# Nanobody substitutions against a DUF2796 domain-containing protein

The target was a DUF2796 domain-containing protein from Alphaproteobacteria.

Target sequence: MIAIFVSAASLLASAQGHAHVHGHAELALALDAQGGLYVEFATPMDNVYGFEREPRTDAERAHVDQVNATLTDASAWLDLGRAECTFEPGEIETESDHGHGNLRVTLTASCEDADRMNVNLENLFTHFAGLEEVDLVVLSPTQQQGFELSPSSPSVRIGR

Starting nanobody, numbered sequentially along the chain: QVQLVESGGGLVQAGGSLRLSCAASGFTFIVWRMEWYRQAPGKEREGVALIYVTGHGTRYADSVKGRFTISRDNAKNTVYLQMNSLKPEDTAVYYCNVRAFTESPGFADYWGQGTQVTVSA

The predicted pose of the binder on its target:
């Protein structure tokens, strides 16, 4: 059994103020040796909803639903090139505190040709004009790579 | 098993400096970000500084910009927080956090036990 270090501090919710920069988001891709892919996209709510609070009107609720439907569907925003990935529906968590809100999307996939993976976020930036920069980390069994993607430079080749 | 051990806290006069360390062990360091948080008595925990594992970026809370510097030593699997020009309002327990990927349970947060920093007037 792995001993997990747990303290009183580990009961605290994820902090939102440290990297809460409007226009910036984080994307982590973890690829295992069997072609399994694990995805985490994290952003201030403002970048995708346009506000950081609970929706107040039917129009706002419909907008949130539409954004969530887009983000939980990887094919709408996450182009991985020739990796031939099949995604399961994504899951969204939101957290709001003192007028600051963050959103996290988690997705899983199976990729038949992970060696051919490239990352293109052009559709993501098209869906969400509030996004100015995405900090991308790609984790594979052999290497770890970091990139800064933007509307003017939305794609990157993953090193082999 | 994952272990995060903070050190370097203590009592210091206002205007002084401390260097906190967080040594990480028990995983292959498939960590995509490492962070320092702090919590003062009666206050919510707040993020202080963040560094990505690949070194491509850092972020700081406004209250510490220009005074604190986060850095990483890949050879030692250690992240540091250099704290300069300390103020009484920096008094808190400082925690190391990593967001990591492991084969089980996937993406998860791991926290240290914290180290006390006390800044006297």
């Amino acid at each position: 059994m792995i001993a997990i270090f747990v303290s009183a501090a580990s009961l605290l919710a994820s902090a939102q103020g440290h990297a809460h920069v409007h226009g910036h988001a984080e994307l982590a891709l973890a690829l295992d040796a069997q072609g399994g892919l694990y995805v985490e996209f994290a952003t201030p709510m403002d970048n995708v909803y346009g506000f950081e609070r609970e929706p107040r009107t039917d129009a706002e609720r419909a907008h949130v639903d539409q954004v969530n439907a887009t983000l939980t569907d990887a094919s709408a925003w996450l182009d991985l090139g020739r990796a031939e990935c099949t995604f399961e529906p994504g899951e969204i968590e939101t957290e709001s505190d003192h007028g600051h809100g963050n959103l996290r999307v988690t997705l899983t996939a199976s990729c038949e040709d992970a060696d051919r993976m490239n990352v293109n976020l052009e559709n993501l930036f098209t869906h969400f004009a509030g996004l100015e920069e995405v900090d991308l980390v790609v984790l594979s069994p052999t290497q770890q790579q970091g990139f800064e993607l933007s509307p003017s430079s939305p794609s990157v080749r993953i090193g082999r | 098993q994952v272990q995060l051990v903070e050190s370097g806290g203590g009592l210091v006069q206002a205007g002084g400096s401390l260097r906190l360390s967080c040594a990480a062990s028990g995983f292959t360091f498939i960590v995509w970000r490492m962070e320092w948080y702090r919590q003062a008595p009666g206050k919510e925990r707040e993020g202080v500084a963040l560094i990505y594992v690949t070194g491509h970026g850092t972020r700081y809370a406004d209250s510490v910009k220009g005074r604190f510097t986060i850095s990483r030593d890949n050879a030692k699997n250690t992240v540091y927080l250099q704290m300069n020009s300390l103020k009484p309002e920096d008094t808190a327990v400082y925690y190391c956090n990593v967001r990591a990927f492991t084969e089980s349970p996937g993406f998860a947060d791991y926290w240290g036990q914290g180290t006390q920093v006390t800044v006297s007037a």

Every binding outcome here is a prediction drawn from computed structures, and nothing was measured.

## T to Q at position 54, R to Y at position 99

This pair gave a large predicted loss against the starting design, which remained the incumbent. Binder T54, in CDR2, had rested on target Q144, Q145 and G146, while R99, in CDR3, formed a salt bridge with target E40. Tyrosine would remove a like charge near target R104 but also forfeit that bridge. No reliable complex emerged, and neither substitution could be blamed alone.

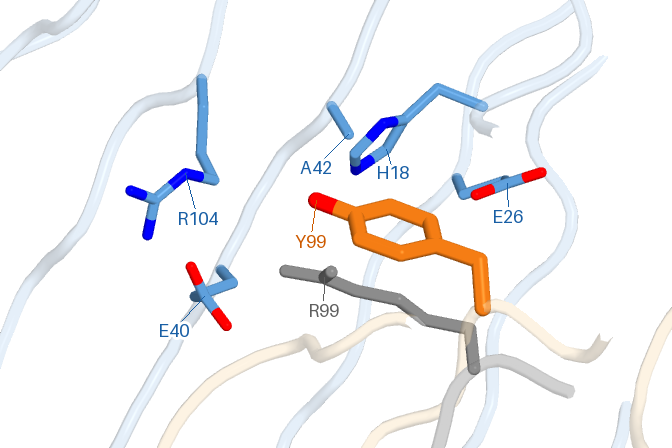
R to Y at position 99 near target E40 and R104, with the old side chain gray, the new one orange and target residues blue. In every panel, a dashed line is a polar contact in that particular model; the text counts only contacts that most of the models share.

## L to Y at position 50

Tyrosine at this CDR2 position made a poorer predicted binder. L50 had only grazed target H18, A19 and E26. The larger ring may have crowded that region, although the design's placement was too uncertain to tell.

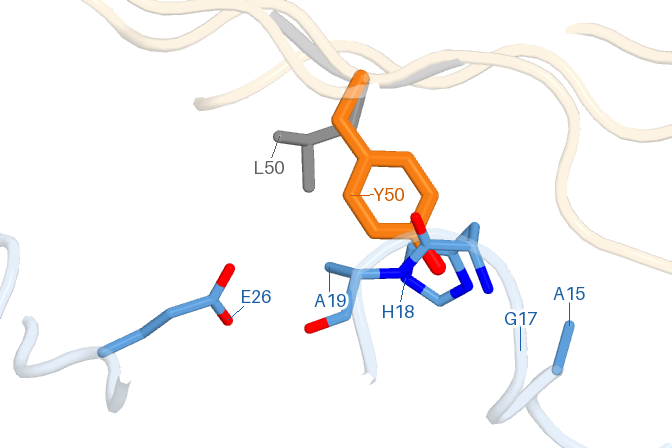
L to Y at position 50, overlaid on the incumbent's pose near target H18, A19 and E26.

## I to Y at position 30, A to E at position 108

A large predicted loss followed. Binder I30, in CDR1, had made a hydrophobic contact with target L139, whereas A108, in CDR3, had no consistent partner. Without a dependable pose, the effect of added bulk could not be separated from that of added charge.

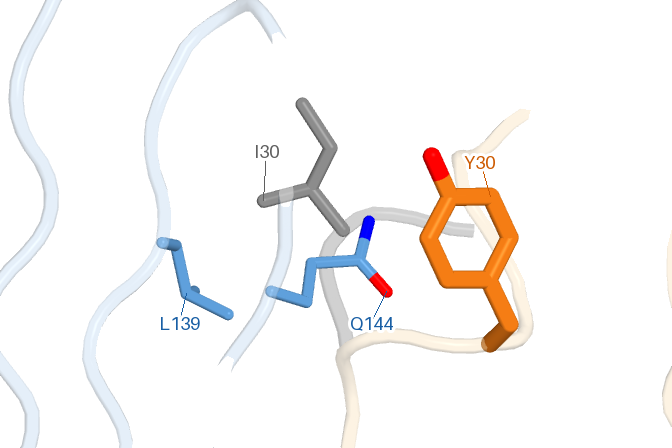
I to Y at position 30, overlaid on the incumbent's pose beside target L139 and Q144.

## T to H at position 54, F to M at position 101

This design was a much poorer predicted binder and could not be placed reliably. Binder F101, in CDR3, had lain against target A30 and Y38. Methionine removed its aromatic surface, while histidine put a ring where the compact T54 had met target Q144 to G146. Either could have contributed.

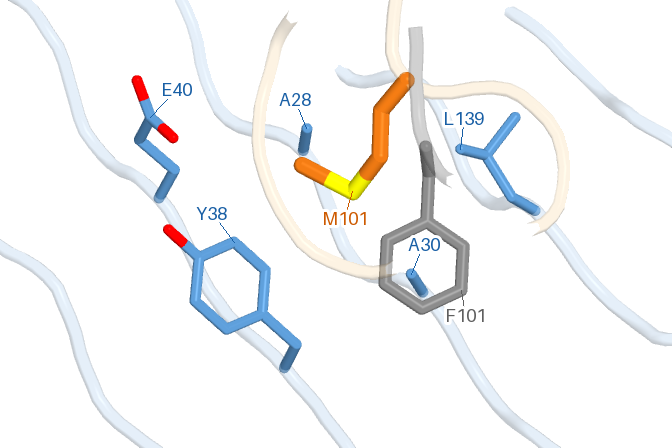
F to M at position 101, with target A30, Y38 and L139.

## Y to K at position 52

Lysine in this CDR2 position caused a large predicted loss. Y52 had lain against target E26 and D135 and hydrogen-bonded to both. A positive charge might seem suited to those acids, but no credible complex formed, suggesting that the ring's shape and hydroxyl placement mattered more.

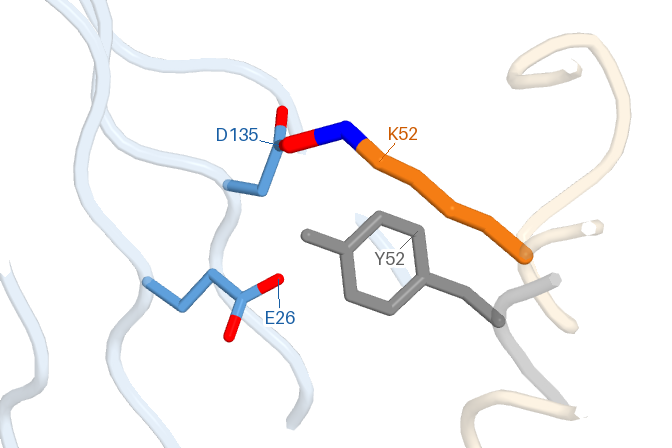
Y to K at position 52, beside target E26 and D135.

## Y to R at position 52

The arginine design was also a much poorer predicted binder, with an unresolved pose. Arginine offers a flat group and several hydrogen-bond donors, yet apparently could not reproduce tyrosine's fit against target E26 and D135. The starting design was still the incumbent.

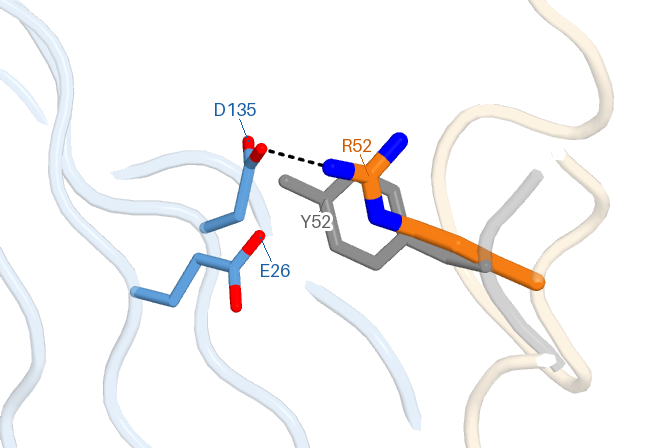
Y to R at position 52, beside target E26 and D135.

## F to R at position 29, F to M at position 101

Together these gave a large predicted gain, and the design became the incumbent. The pose shifted, and binder M101 met target L139, whereas F101 had touched target A30 and Y38. Binder F107 also reached L139, while I30 left it and binder Y37 lost its packing against target H18.

Position 29, in CDR1, had no stable target contact before or after, so contacts did not explain its role. M101 had also appeared in a losing design, and the gain could be credited only to the pair.

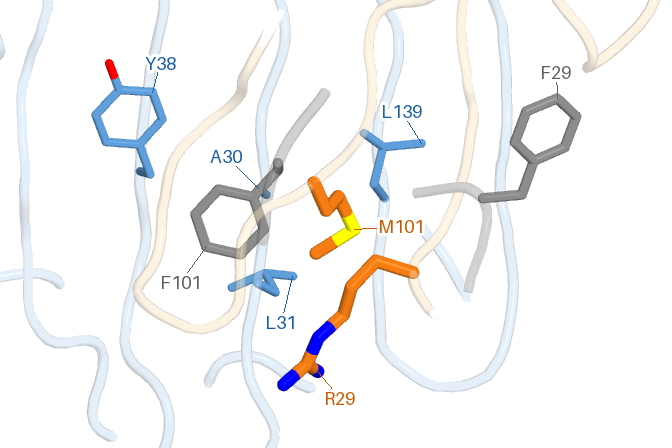
F to M at position 101 and F to R at position 29, with target A30, Y38 and L139.

## G to P at position 106

Proline made a better predicted binder and was carried forward. G106, in CDR3, had only brushed target Y38, whereas the proline ring sat against it. Proline also restricts the backbone and may have steadied the loop. Elsewhere, binder H56 gained contact with target E148, while binder W32 and E44 lost packing against target V137 and D97, respectively.

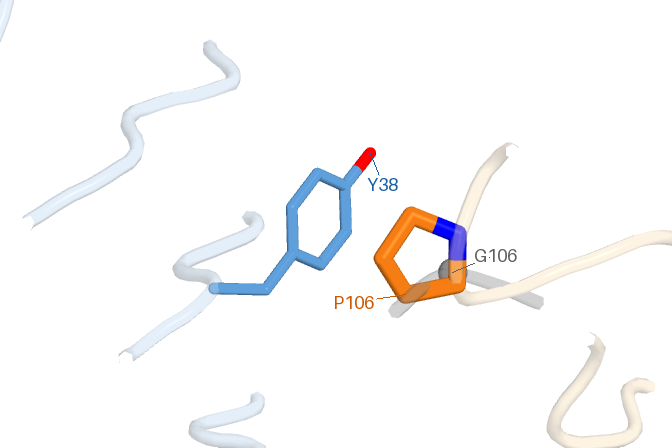
G to P at position 106, beside target Y38.

## F to G at position 107

Removing this CDR3 side chain produced a large predicted loss. F107 had spanned target A28, A30, Y38, E40 and L139, a largely nonpolar patch across several strands. Glycine cannot cover that surface, and the lack of a reliable pose was consistent with the ring serving as an anchor.

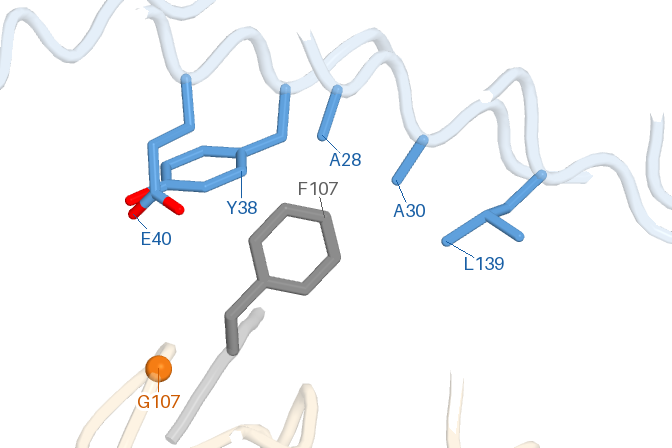
F to G at position 107, overlaid on the incumbent's pose with target A28, A30, Y38, E40 and L139.

## L to M at position 50

Methionine yielded a much poorer predicted binder. In the incumbent, L50 leaned on target H18, but M50 kept no consistent contact and the pose moved. Binder H56 lost target E148, while W32 regained target V137. Branched leucine may have fitted better than flexible methionine, though these modest changes did not fully explain the size of the loss.

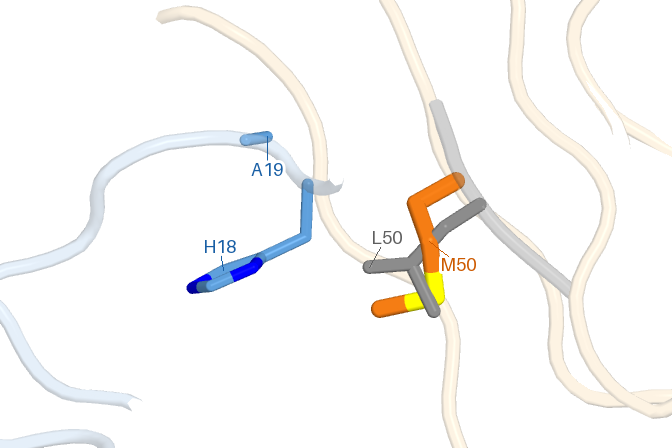
L to M at position 50, near target H18 and A19.

## L to T at position 50, E to D at position 103, S to G at position 104, P to S at position 106

The result was a large predicted loss. Binder T50 gave up leucine's packing against target H18 and only grazed A19. In CDR3, S106 still met target Y38, and positions 103 and 104 had no lasting contacts in either design. New contacts from binder R33 and E35 to target H18, and from W32 to target V137, did not compensate. Adding glycine while removing proline may have loosened the loop.

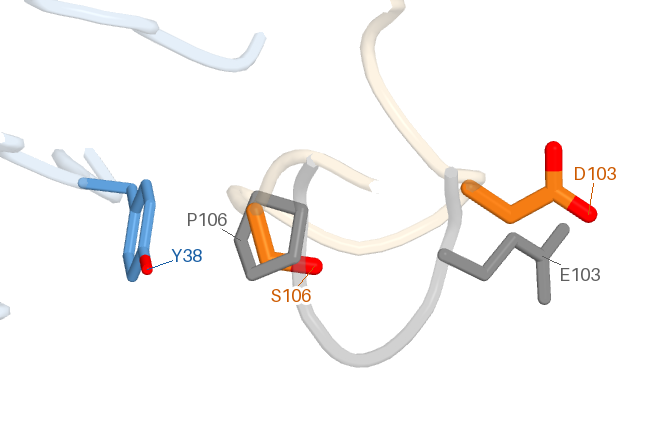
P to S at position 106 and E to D at position 103, with target Y38.

## G to L at position 47, L to Y at position 50, Y to R at position 52, P to E at position 106

This combination was a much poorer predicted binder, without a trustworthy pose. It added bulk at framework position 47, near target A19, and replaced the binder residues that met target H18 (L50), E26, D135 and V137 (Y52), and Y38 (P106). Y50 and R52 had each been unfavorable alone, making them plausible contributors.

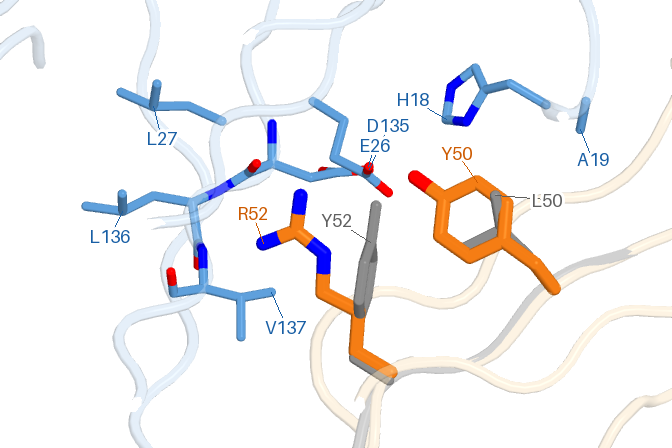
Y to R at position 52 and L to Y at position 50, overlaid on the incumbent's pose near target H18, E26 and D135.

## E to D at position 103, P to S at position 106

These two substitutions brought a predicted loss. The pose shifted and binder S106 only skimmed target Y38, while position 103 still had no regular partner. Contacts rearranged elsewhere, with binder M101 gaining target A30 and binder V53 losing target Q144, among other changes. The loss fitted a useful role for proline, although D103 was never tested alone.

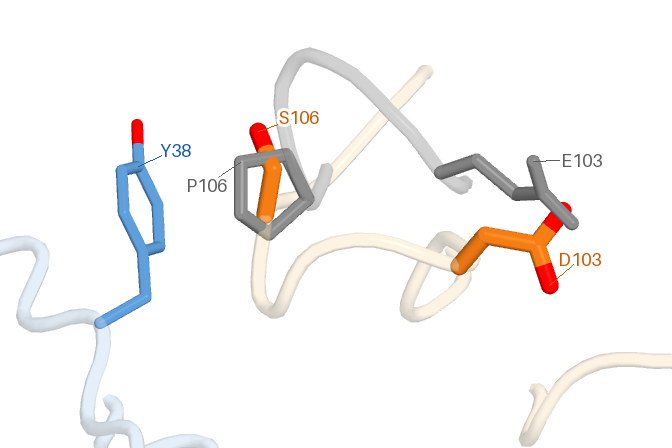
P to S at position 106 and E to D at position 103, shown with target Y38.

## L to F at position 50, T to A at position 54, P to L at position 106, F to I at position 107

These four produced a large predicted loss and left the pose uncertain. Binder F50 added bulk near target H18, and A54 offered less surface to target Q144 to G146. In CDR3, L106 and I107 stayed hydrophobic but lacked the rings that had met target Y38. Shape may have mattered, though no single cause could be assigned.

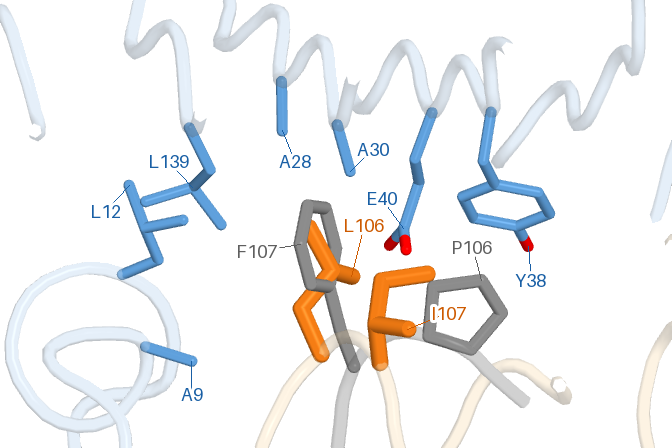
F to I at position 107 and P to L at position 106, with target A28, A30, Y38, E40 and L139.

## I to Y at position 30, E to R at position 46, L to T at position 50, S to G at position 104

This design delivered a predicted gain and became the incumbent. Binder I30 had touched target Q144. In a shifted pose, Y30 covered target A30, L31, L139, S140 and P141 and hydrogen-bonded to the L31 backbone. Neighboring binder R29 now engaged target P141, T142 and Q144. In the framework, R46 formed a salt bridge with target D97, where E46 had lacked a partner. A few contacts disappeared, including that of binder W32 with target L139.

Binder T50 touched the target only lightly, and G104 made no stable contact. Y30 and R46 thus seemed the likelier contributors, but neither was isolated, and Y30 had earlier been part of a losing pair.

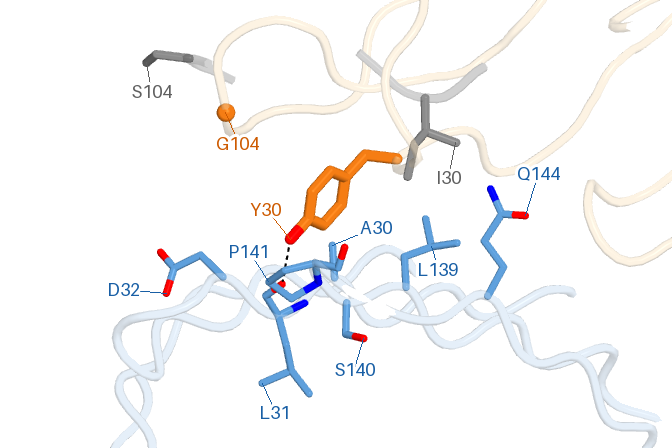
I to Y at position 30 and S to G at position 104, with target A30, L31, L139, S140 and P141.

## Y to F at position 30, D to E at position 109

The pair made a poorer predicted binder. Binder F30 kept most of tyrosine's packing but, lacking the hydroxyl, lost the hydrogen bond to the target L31 backbone. Binder R29 also lost its contacts with target P141, T142 and Q144, suggesting that the hydroxyl helped position CDR1. The longer acid at position 109, in CDR3, met target A15 instead of S14 and could also have contributed.

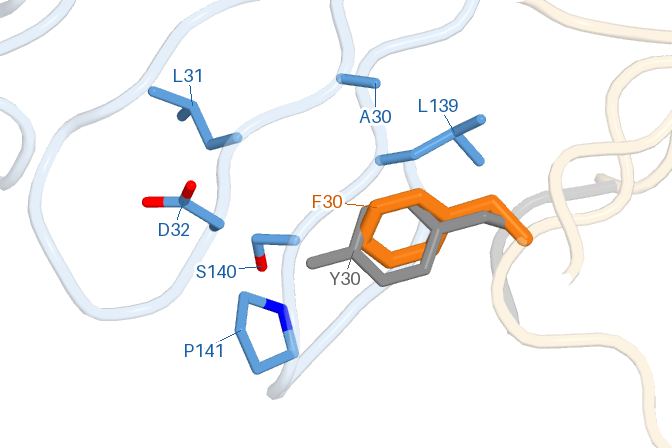
Y to F at position 30, beside target A30, L31, L139, S140 and P141.

## T to L at position 54, P to V at position 106

A large predicted loss resulted, with no dependable complex. Leucine put a larger, nonpolar side chain where binder T54 had met the polar target stretch Q144 to G146. Valine removed proline's backbone constraint beside target Y38. Either change might have disturbed the fit.

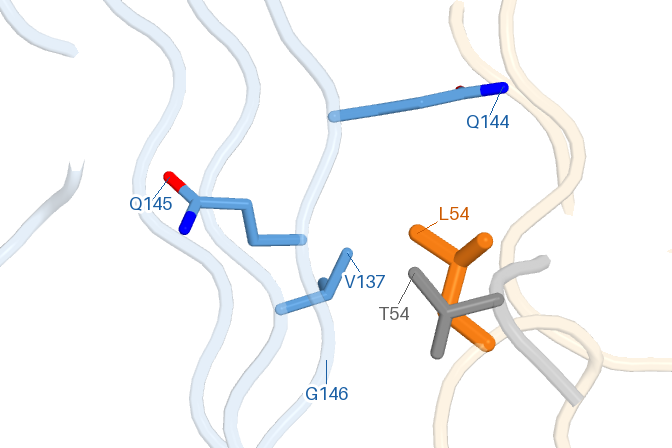
T to L at position 54, near target Q144, Q145 and G146.

## R to F at position 29, Y to Q at position 52, R to N at position 99, Y to D at position 110

This design was a much poorer predicted binder, and its placement was unresolved. Binder F29 lacked arginine's hydrogen-bond donors near target P141, Q52 lacked the ring that had covered target E26, D135 and V137, and N99 could not form a salt bridge with target E40. Binder Y110, in CDR3, had no consistent partner. The individual effects could not be separated.

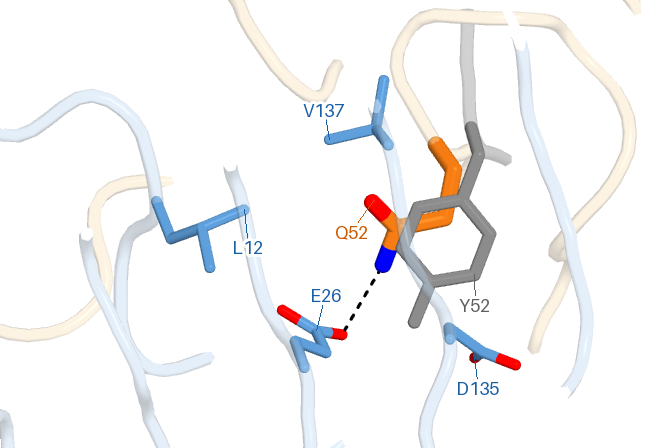
Y to Q at position 52, with target E26, D135 and V137.

## The final design and what the predictions favored

The best design carried F to R at position 29, I to Y at 30, E to R at 46, L to T at 50, F to M at 101, S to G at 104 and G to P at 106. It was a much better predicted binder than the start, with a confidently modelled interface.

Final sequence: QVQLVESGGGLVQAGGSLRLSCAASGFTRYVWRMEWYRQAPGKERRGVATIYVTGHGTRYADSVKGRFTISRDNAKNTVYLQMNSLKPEDTAVYYCNVRAMTEGPPFADYWGQGTQVTVSA

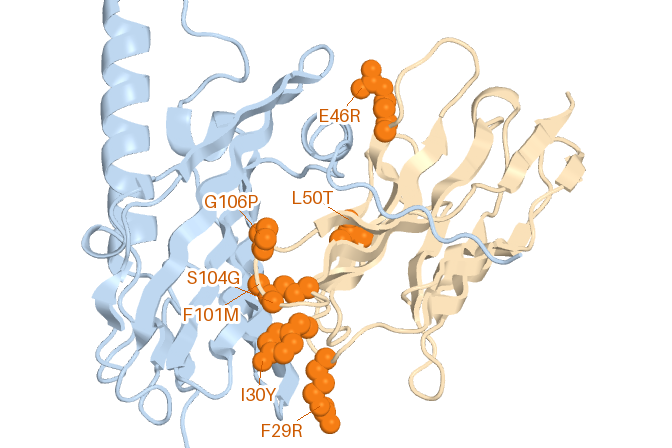
The final complex, with the target pale blue, the binder pale orange and side chains that differ from the start as orange spheres.

The predictions favored aromatic binder side chains across the target's strands: F107 on target A28, Y38 and L139, Y52 hydrogen-bonded to target E26, and Y30 reaching the target L31 backbone, although Y30 gained only in combination. They also favored rigid proline at position 106 against target Y38, with hydrophobic M101 alongside. Binder W32 covered target E26 to A28 and V137 but was never varied.

Around this core, binder arginines 33, 46, 59 and 99 paired with target E26, D97, D135 and E40, respectively, and binder R29 hydrogen-bonded to the target P141 backbone, though none was tested alone. Compact, polar T54 appeared to suit target Q144 to G146, since every combination replacing it gave a predicted loss.

The predictions argued against trading the ring at binder position 52 for a positive charge, stripping the side chain from position 107, replacing proline at 106, or placing long or aromatic side chains at 50.